How does a small helical protein grip a surface where aromatic rings and aliphatic side chains alternate with serines, charged groups and bare backbone? That is the problem posed by this site on the immunity protein 35 domain-containing protein of Leptospira weilii: a binder must cover nonpolar surface without leaving buried polar groups unpaired.

The target's sequence is: MDLIAATEVAKQFIARQNTHDLALNGIPLEHGHVFSFNYNSAKYLSTNKFSDMLVGHGPCLIDKSTEEVIEYGSAFSVEHAVQDYCLKMGYIKTNPT

The starting binder, 63 residues with two helices, is: QTEKERLQDMERENIGIAEQYRQLIEETAGDSEENVAFRARVRKAIRGVERSVRRFARAAAAQ

Here is the predicted structure of the unmutated complex.
């Protein structure tokens, strides 16, 4: 899966949400086994007005091999979402203490 | 990085996120309906993040 395909998956994901007028916040970023993306309201991304900002969601991942979208909550940075998912899938391992 | 260290990092990041949300409340002060509604959404998000802080702290302690 390349960046063009990942961008289309991300656009289709946000189009299917219950909330209208969402847009990607930038392009997806590649992290080895996954892409990450973020979104917000299209209004906020164009106006930069804080009252238009969507809050309380987290990063989304796309598994490059399954092409599945995995939603993370606001408790996760992109880095920690990638680590959590890749550990869970067995793509990476933690070091012993 | 150990699992305990990863959970402690996540705890620290969520403390920082809650502080960033408090800054948003300060920067949207005022009685307009838009700002009142926005601050209410941000306060709800703070409660969620504070629950996550406690969850990560407990999980790290159990390691």
């Amino acid at each position: 899966m390349d960046l063009i395909a990942a961008t289309e998956v991300a656009k289709q994901f946000i189009a299917r949400q219950n909330t209208h007028d969402l847009a990607l916040n930038g392009i997806p970023l590649e992290h080895g086994h996954v892409f990450s993306f973020n979104y917000n309201s299209a209004k906020y991304l164009s106006t930069n007005k804080f009252s238009d900002m969507l809050v309380g969601h987290g990063p989304c991942l796309i598994d490059k091999s399954t092409e599945e979208v995995i939603e993370y909550g606001s408790a996760f940075s992109v880095e920690h979402a990638v680590q959590d998912y890749c550990l869970k899938m067995g793509y990476i391992k933690t070091n012993p203490t | 990085q150990t699992e305990k260290e990863r959970l402690q990092d996540m705890e620290r990041e969520n403390i920082g996120i809650a502080e960033q949300y408090r800054q948003l409340i300060e920067e949207t002060a005022g009685d307009s309906e838009e700002n009142v509604a926005f601050r209410a959404r941000v306060r709800k998000a703070i409660r969620g993040v504070e629950r996550s802080v406690r969850r990560f702290a407990r999980a790290a302690a159990a390691q």

All structures and outcomes here are computed estimates, which only experiments could confirm. Each round makes one or more swaps in the current lead, the best binder so far, and is compared with it.

What does L24I do in the binder's first helix, where Leu24 rests against the target's Phe50? The score is essentially unchanged, and the starting design stays. Isoleucine still meets Phe50, and binder Phe38 gains a contact with target Met53. Either branched side chain seems adequate here.

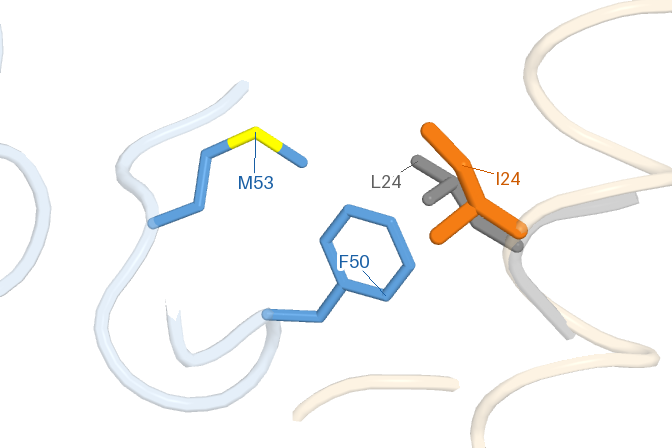
L24I beside target Phe50 and Met53, with the old side chain gray, the new one orange and target residues blue. Only one of the repeated predictions is pictured each time, with dashes for its possible hydrogen bonds; the discussion ignores those that don't recur across predictions.

How does M10S/I17N fare, given that Met10 lies against the target's Phe76 and His80 while Ile17 grazes its Ser74? The pair is far inferior by the score, and no reliable bound arrangement emerges. Losing nonpolar surface from the first helix is a plausible cause, though neither swap is isolated.

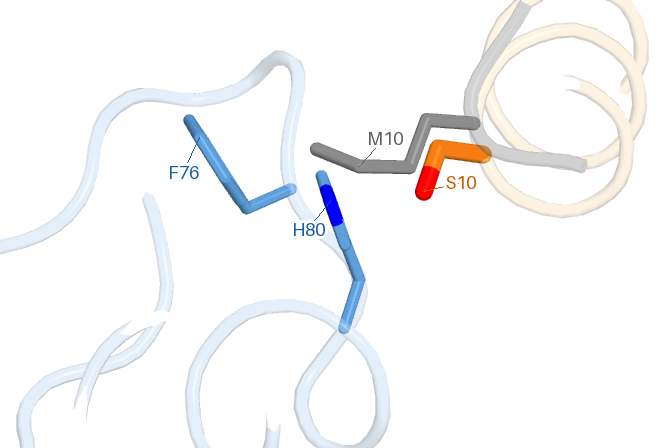
M10S with target Phe76 and His80.

Binder Asp9 only brushes the target's His80, so what follows from D9G? By the score, the variant is far inferior. It cannot be placed on the target with confidence. So slight a contact hardly explains this; flexible glycine may instead destabilize the first helix.

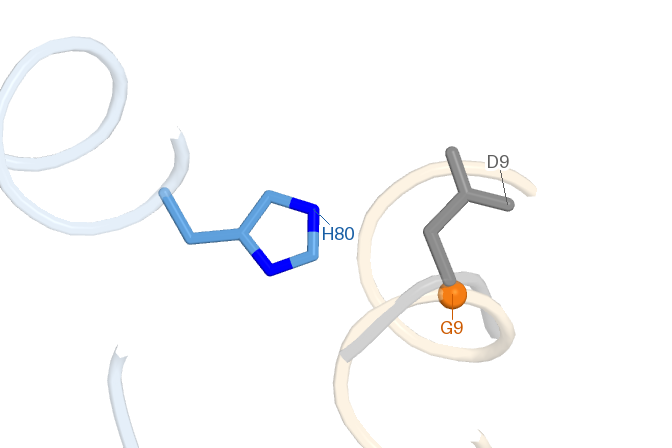
D9G next to target His80.

What happens with F38H/F56A in the second helix, where Phe38 meets target Phe50, Ser51 and Val55, and Phe56 meets target Ala75 and Phe76? This round yields a far inferior score and no dependable model of the complex. One ring becomes polar and the other disappears, probably weakening two separate patches, but their shares are unknown.

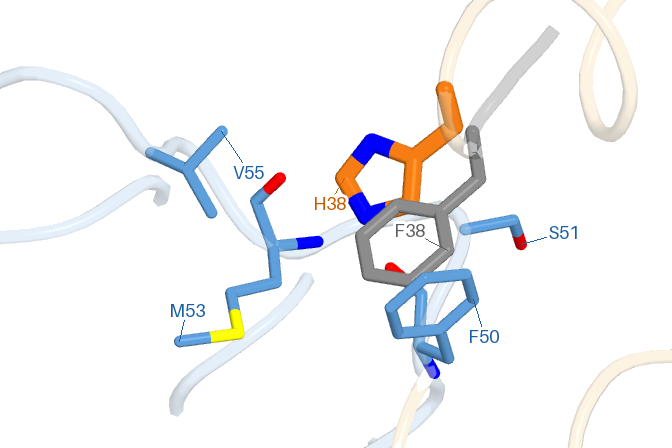
F38H among target Phe50, Ser51, Met53 and Val55.

What comes of S52L, at a second-helix serine that just reaches the target's Ala75? The design scores as far inferior, and its position on the target is uncertain. Leucine may be too bulky here, although there are no modelled contacts to confirm that.

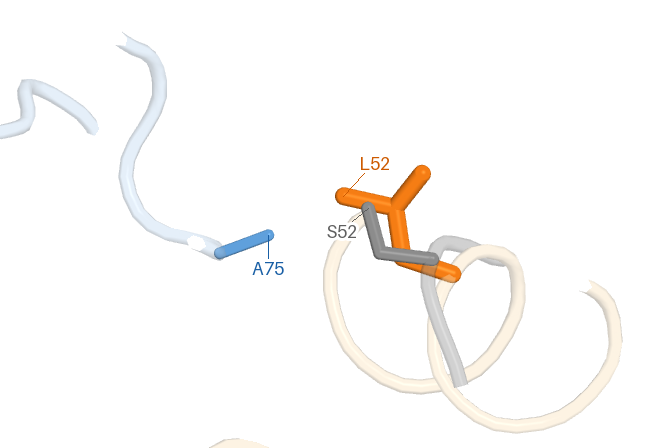
S52L near target Ala75.

Binder Glu13 hydrogen-bonds to target Ser77 and His80 and leans on the latter, while binder Val49 skims target Ser74. How does E13R/V49P compare? It is far inferior by the score, with no trustworthy binding geometry. Proline probably disrupts the second helix, and the charge reversal at position 13 may contribute.

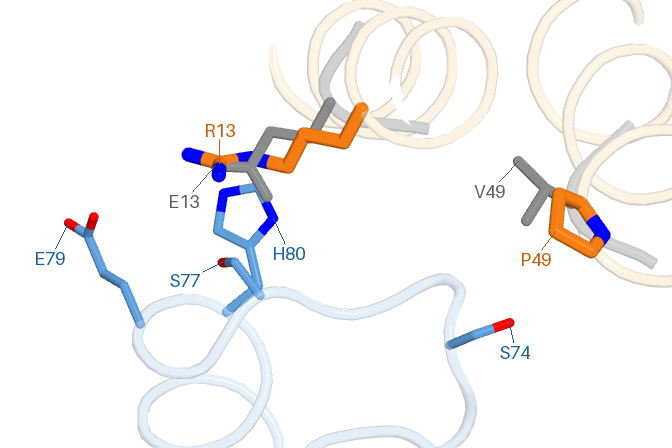
E13R/V49P with target Ser74, Ser77, Glu79 and His80.

What if E13Y alone replaces that glutamate, the hydrogen-bond partner of target Ser77 and His80? The result is superior by the score and becomes the current lead. Tyr13 lies across the target's Ala75, Phe76, Ser77 and His80, and binder Tyr21 picks up target Val55. Broad contact from a ring apparently outweighs the lost hydrogen bonds.

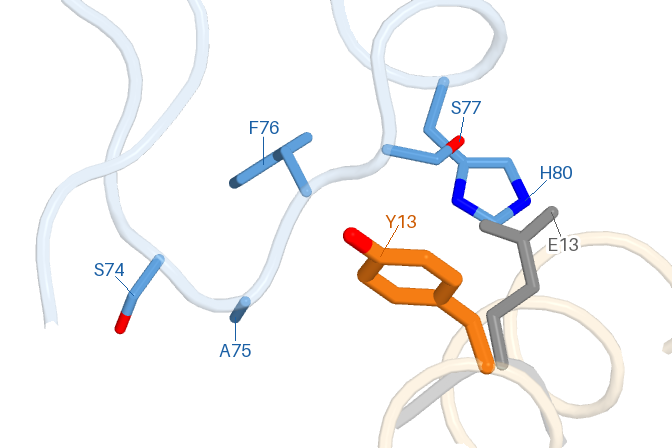
E13Y with target Ser74, Ala75, Phe76, Ser77 and His80.

At the binder's N-terminus, Gln1 now hydrogen-bonds to target Gln83. What is the effect of Q1M? The score stays about level, so glutamine remains. Met1 makes a backbone-to-backbone hydrogen bond with target Asn95. Such a bond needs no particular side chain, which may explain the tolerance.

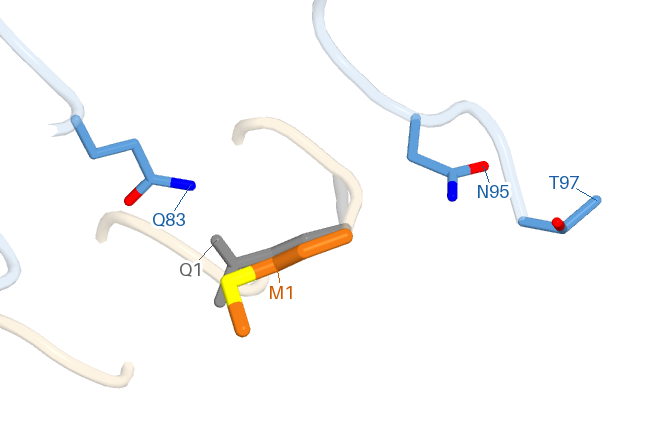
Q1M with target Gln83, Asn95 and Thr97.

Where does M10R/E34M land, when Met10 contacts target Phe76 and His80, and Glu34 in the second helix forms a salt bridge with target Lys49? The score marks it inferior. Arg10 keeps both ring contacts and adds a salt bridge to target Asp84, while Met34 only grazes target Lys49 and Ser51. Other swaps at position 34 would help assign the loss, but placing a charge against the rings may cost more than the new bridge returns.

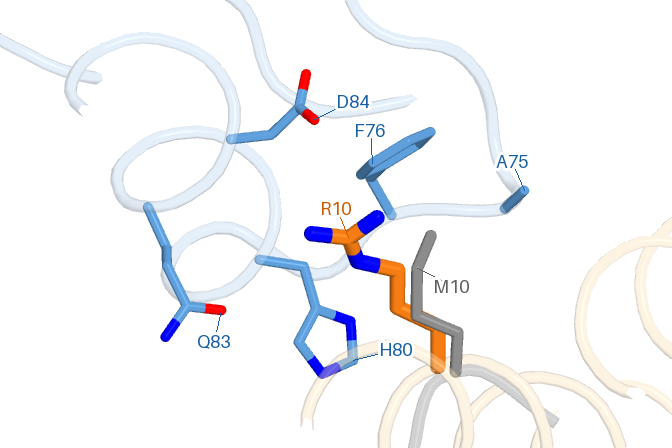
M10R with target Ala75, Phe76, His80, Gln83 and Asp84.

In the current lead, Phe38 sits against the target's Phe50, Ser51 and Met53. What does F38N bring? A far inferior design, by the score. Asn38 retains only Ser51. Binder Ala45 gains target Val55, but binder Glu27 leaves Phe50 and binder Glu34 loses its bridge to target Lys49. The small polar amide probably cannot fill the space the ring occupies.

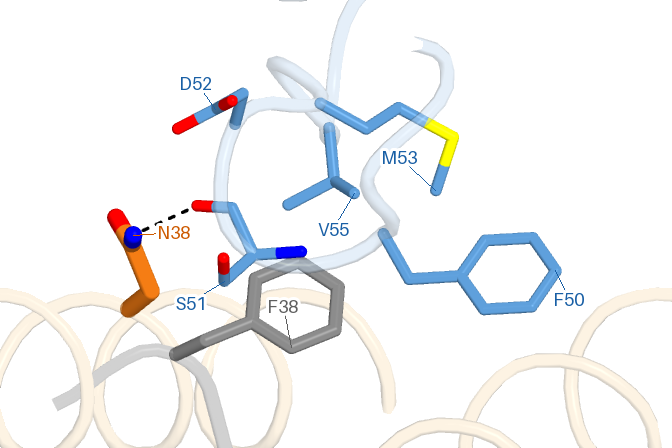
F38N with target Phe50, Ser51, Asp52, Met53 and Val55.

And F38L, which puts an aliphatic side chain in place of the same ring against target Phe50, Ser51 and Met53? This too is far inferior by the score. Leu38 reaches only Phe50, and the bridge from binder Glu34 to target Lys49 is again lost. Hydrophobicity alone seems insufficient; the position appears to need phenylalanine's size and flat shape.

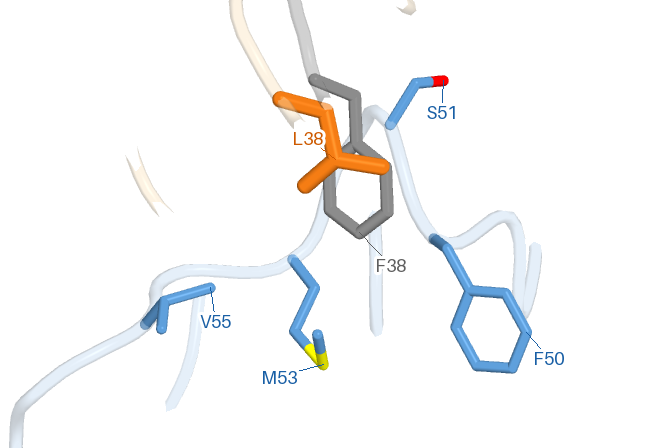
F38L with target Phe50, Ser51, Met53 and Val55.

How does the first helix take E27N, at a glutamate that lies along the target's Phe50? The swap proves inferior by the score. Asn27 still touches Phe50, so the contacts do not explain the decline. Asparagine's shorter reach or weaker preference for helices could be responsible.

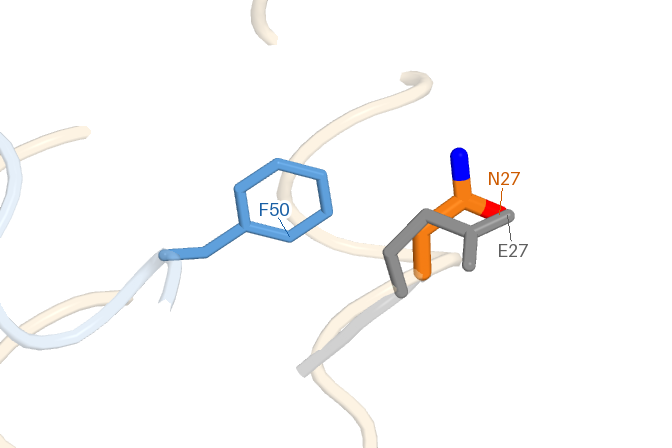
E27N beside target Phe50.

What results from D9S/G30D, with Asp9 at the fringe of target His80 and Gly30 in the binder's connecting loop, lacking any lasting target contact? By the score the pair is superior, and both swaps enter the current lead. Ser9 hydrogen-bonds to His80, while Asp30 still has no steady partner on the target. The new bond is a plausible reason, but an effect on the loop cannot be excluded.

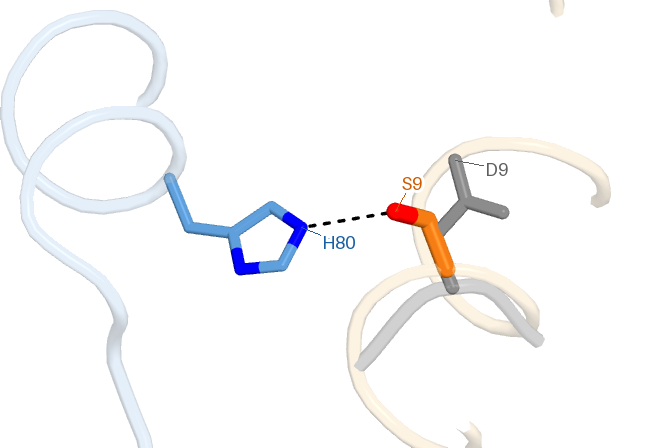
D9S next to target His80.

Binder Arg55, in the second helix, makes glancing contact with target Ala75. What does R55Q change? The score hardly moves, and arginine stays. Gln55 has no persistent contact with the target, suggesting that the original touch contributes little.

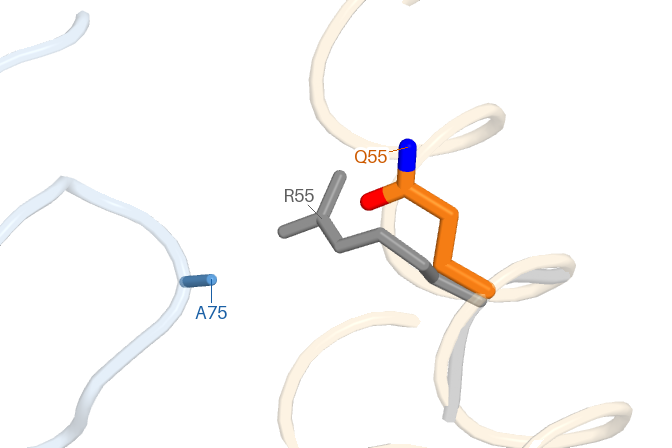
R55Q near target Ala75.

How does the design respond to E34Q, which neutralizes the binder's salt-bridge partner for target Lys49? It roughly ties the current lead and is not adopted. Gln34 merely brushes target Ser51, and binder Leu24 loses contact with target Met53. The bridge appears dispensable, which points tentatively to Arg10 as the problem in M10R/E34M.

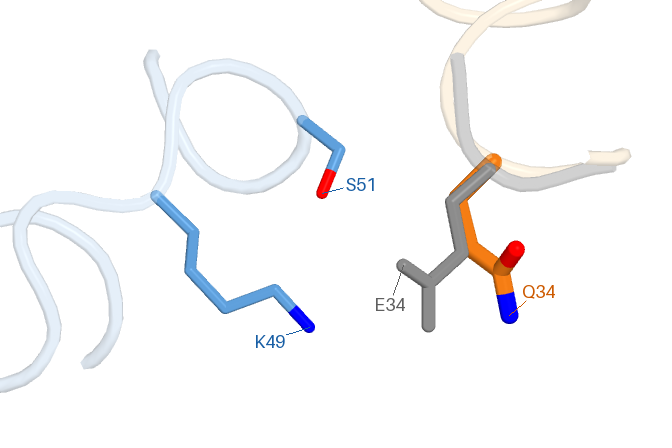
E34Q with target Lys49 and Ser51.

What of Y13M/R55K, where Tyr13 spans target Ala75, Phe76, Ser77 and His80, and Arg55 just reaches Ala75? The score rates this pair far inferior. Met13 keeps the other contacts but loses Ala75, and Lys55 makes no steady contact. Binder Arg6 gains target Leu87, while binder Gln1 loses its bond to target Gln83. Since R55Q is tolerated, loss of the tyrosine ring is the likelier cause, though it is not tested alone.

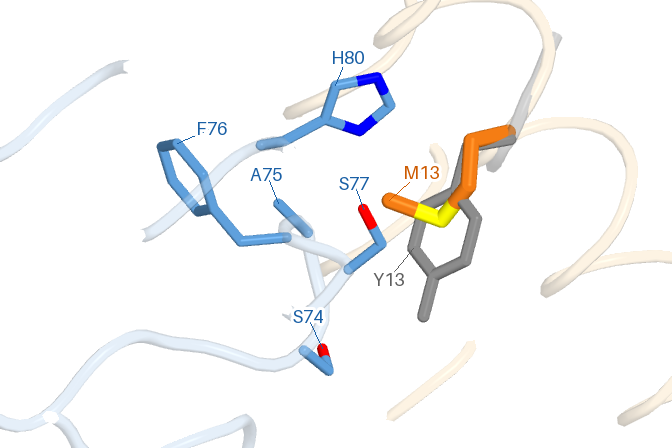
Y13M with target Ser74, Ala75, Phe76, Ser77 and His80.

Binder Asn14 touches the target's Ala75 and hydrogen-bonds to its backbone. How does N14A turn out? It comes out superior by the score and is carried forward. Ala14 keeps the contact without the hydrogen bond. Binder Gln1 gains a backbone bond to target Asn95, and binder Glu3 and Arg6 meet target Thr94 and Leu87 respectively, while binder Leu24 leaves target Met53. Small, helix-favoring alanine may let the first helix settle more closely.

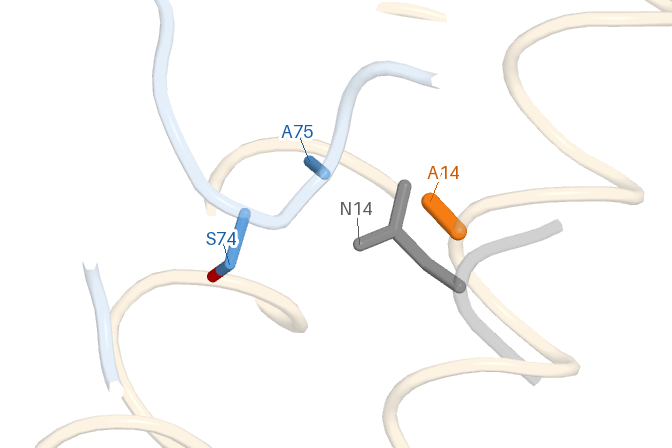
N14A with target Ser74 and Ala75.

What does A45Y do in the second helix, where alanine lightly touches the target's Val55 and Gly56? The variant is far inferior by the score. Tyr45 presses on both residues, but binder Arg41 loses its bond to the backbone of target Met53, and binder Val49 and Phe56 part from target Ser74 and Ala75 respectively. The large ring probably wedges the helix away.

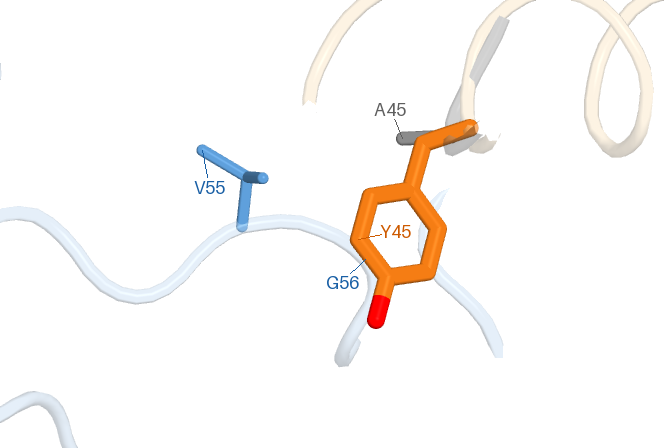
A45Y with target Val55 and Gly56.

Binder Glu34 now rests on the target's Ser51, so where does E34S leave the design? The two are about equal by the score, and glutamate is retained. Ser34 makes only faint contact with Ser51. As with E34Q, this position seems to carry little of the interface.

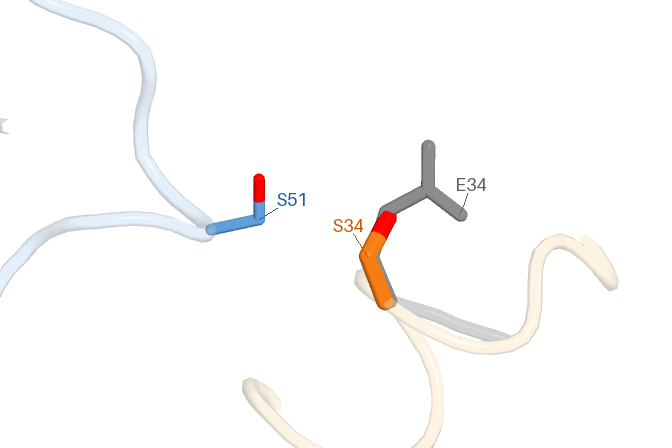
E34S beside target Ser51.

The best design overall carries D9S/E13Y/N14A/G30D. It is far superior to the start by the score, and its interface is predicted with confidence.

Its sequence is: QTEKERLQSMERYAIGIAEQYRQLIEETADDSEENVAFRARVRKAIRGVERSVRRFARAAAAQ

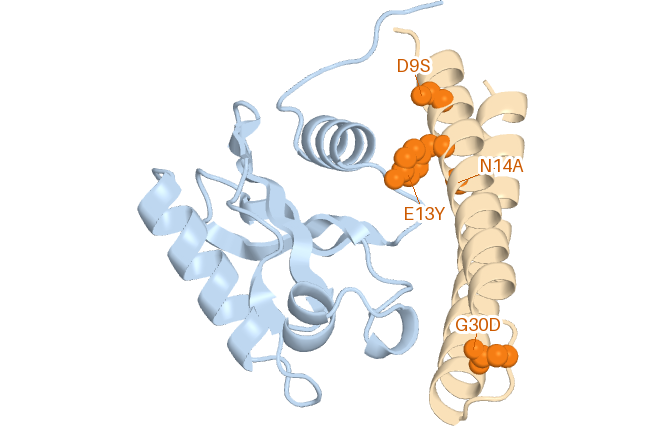
The whole final complex, with the target pale blue, the binder pale orange and the side chains changed by D9S/E13Y/N14A/G30D as orange spheres.

What, then, does this target want from a binder? The predictions favor covering two patches with aromatic and other nonpolar side chains. Around the target's Ala75, Phe76 and His80, they favor tyrosine at binder position 13 and a small alanine at 14. Met10 and Phe56 complete this patch, and Ser9 offers His80 a hydrogen bond, although the evidence for those three residues comes from paired swaps. Around the target's Phe50 and Ser51, they favor phenylalanine at binder position 38, supported by leucine or isoleucine at 24 and glutamate at 27. Binder Arg41, never varied, bonds to the target's backbone nearby.

Binder positions 1, 34 and 55 tolerate the single swaps tried. The predictions disfavor shrinking the ring at 38 and probably the one at 13, adding bulk at 45 or 52, and putting glycine at 9 or, most likely, proline at 49 within the helices. They also suggest that a salt bridge or hydrogen bond is not worth keeping at the expense of a close fit.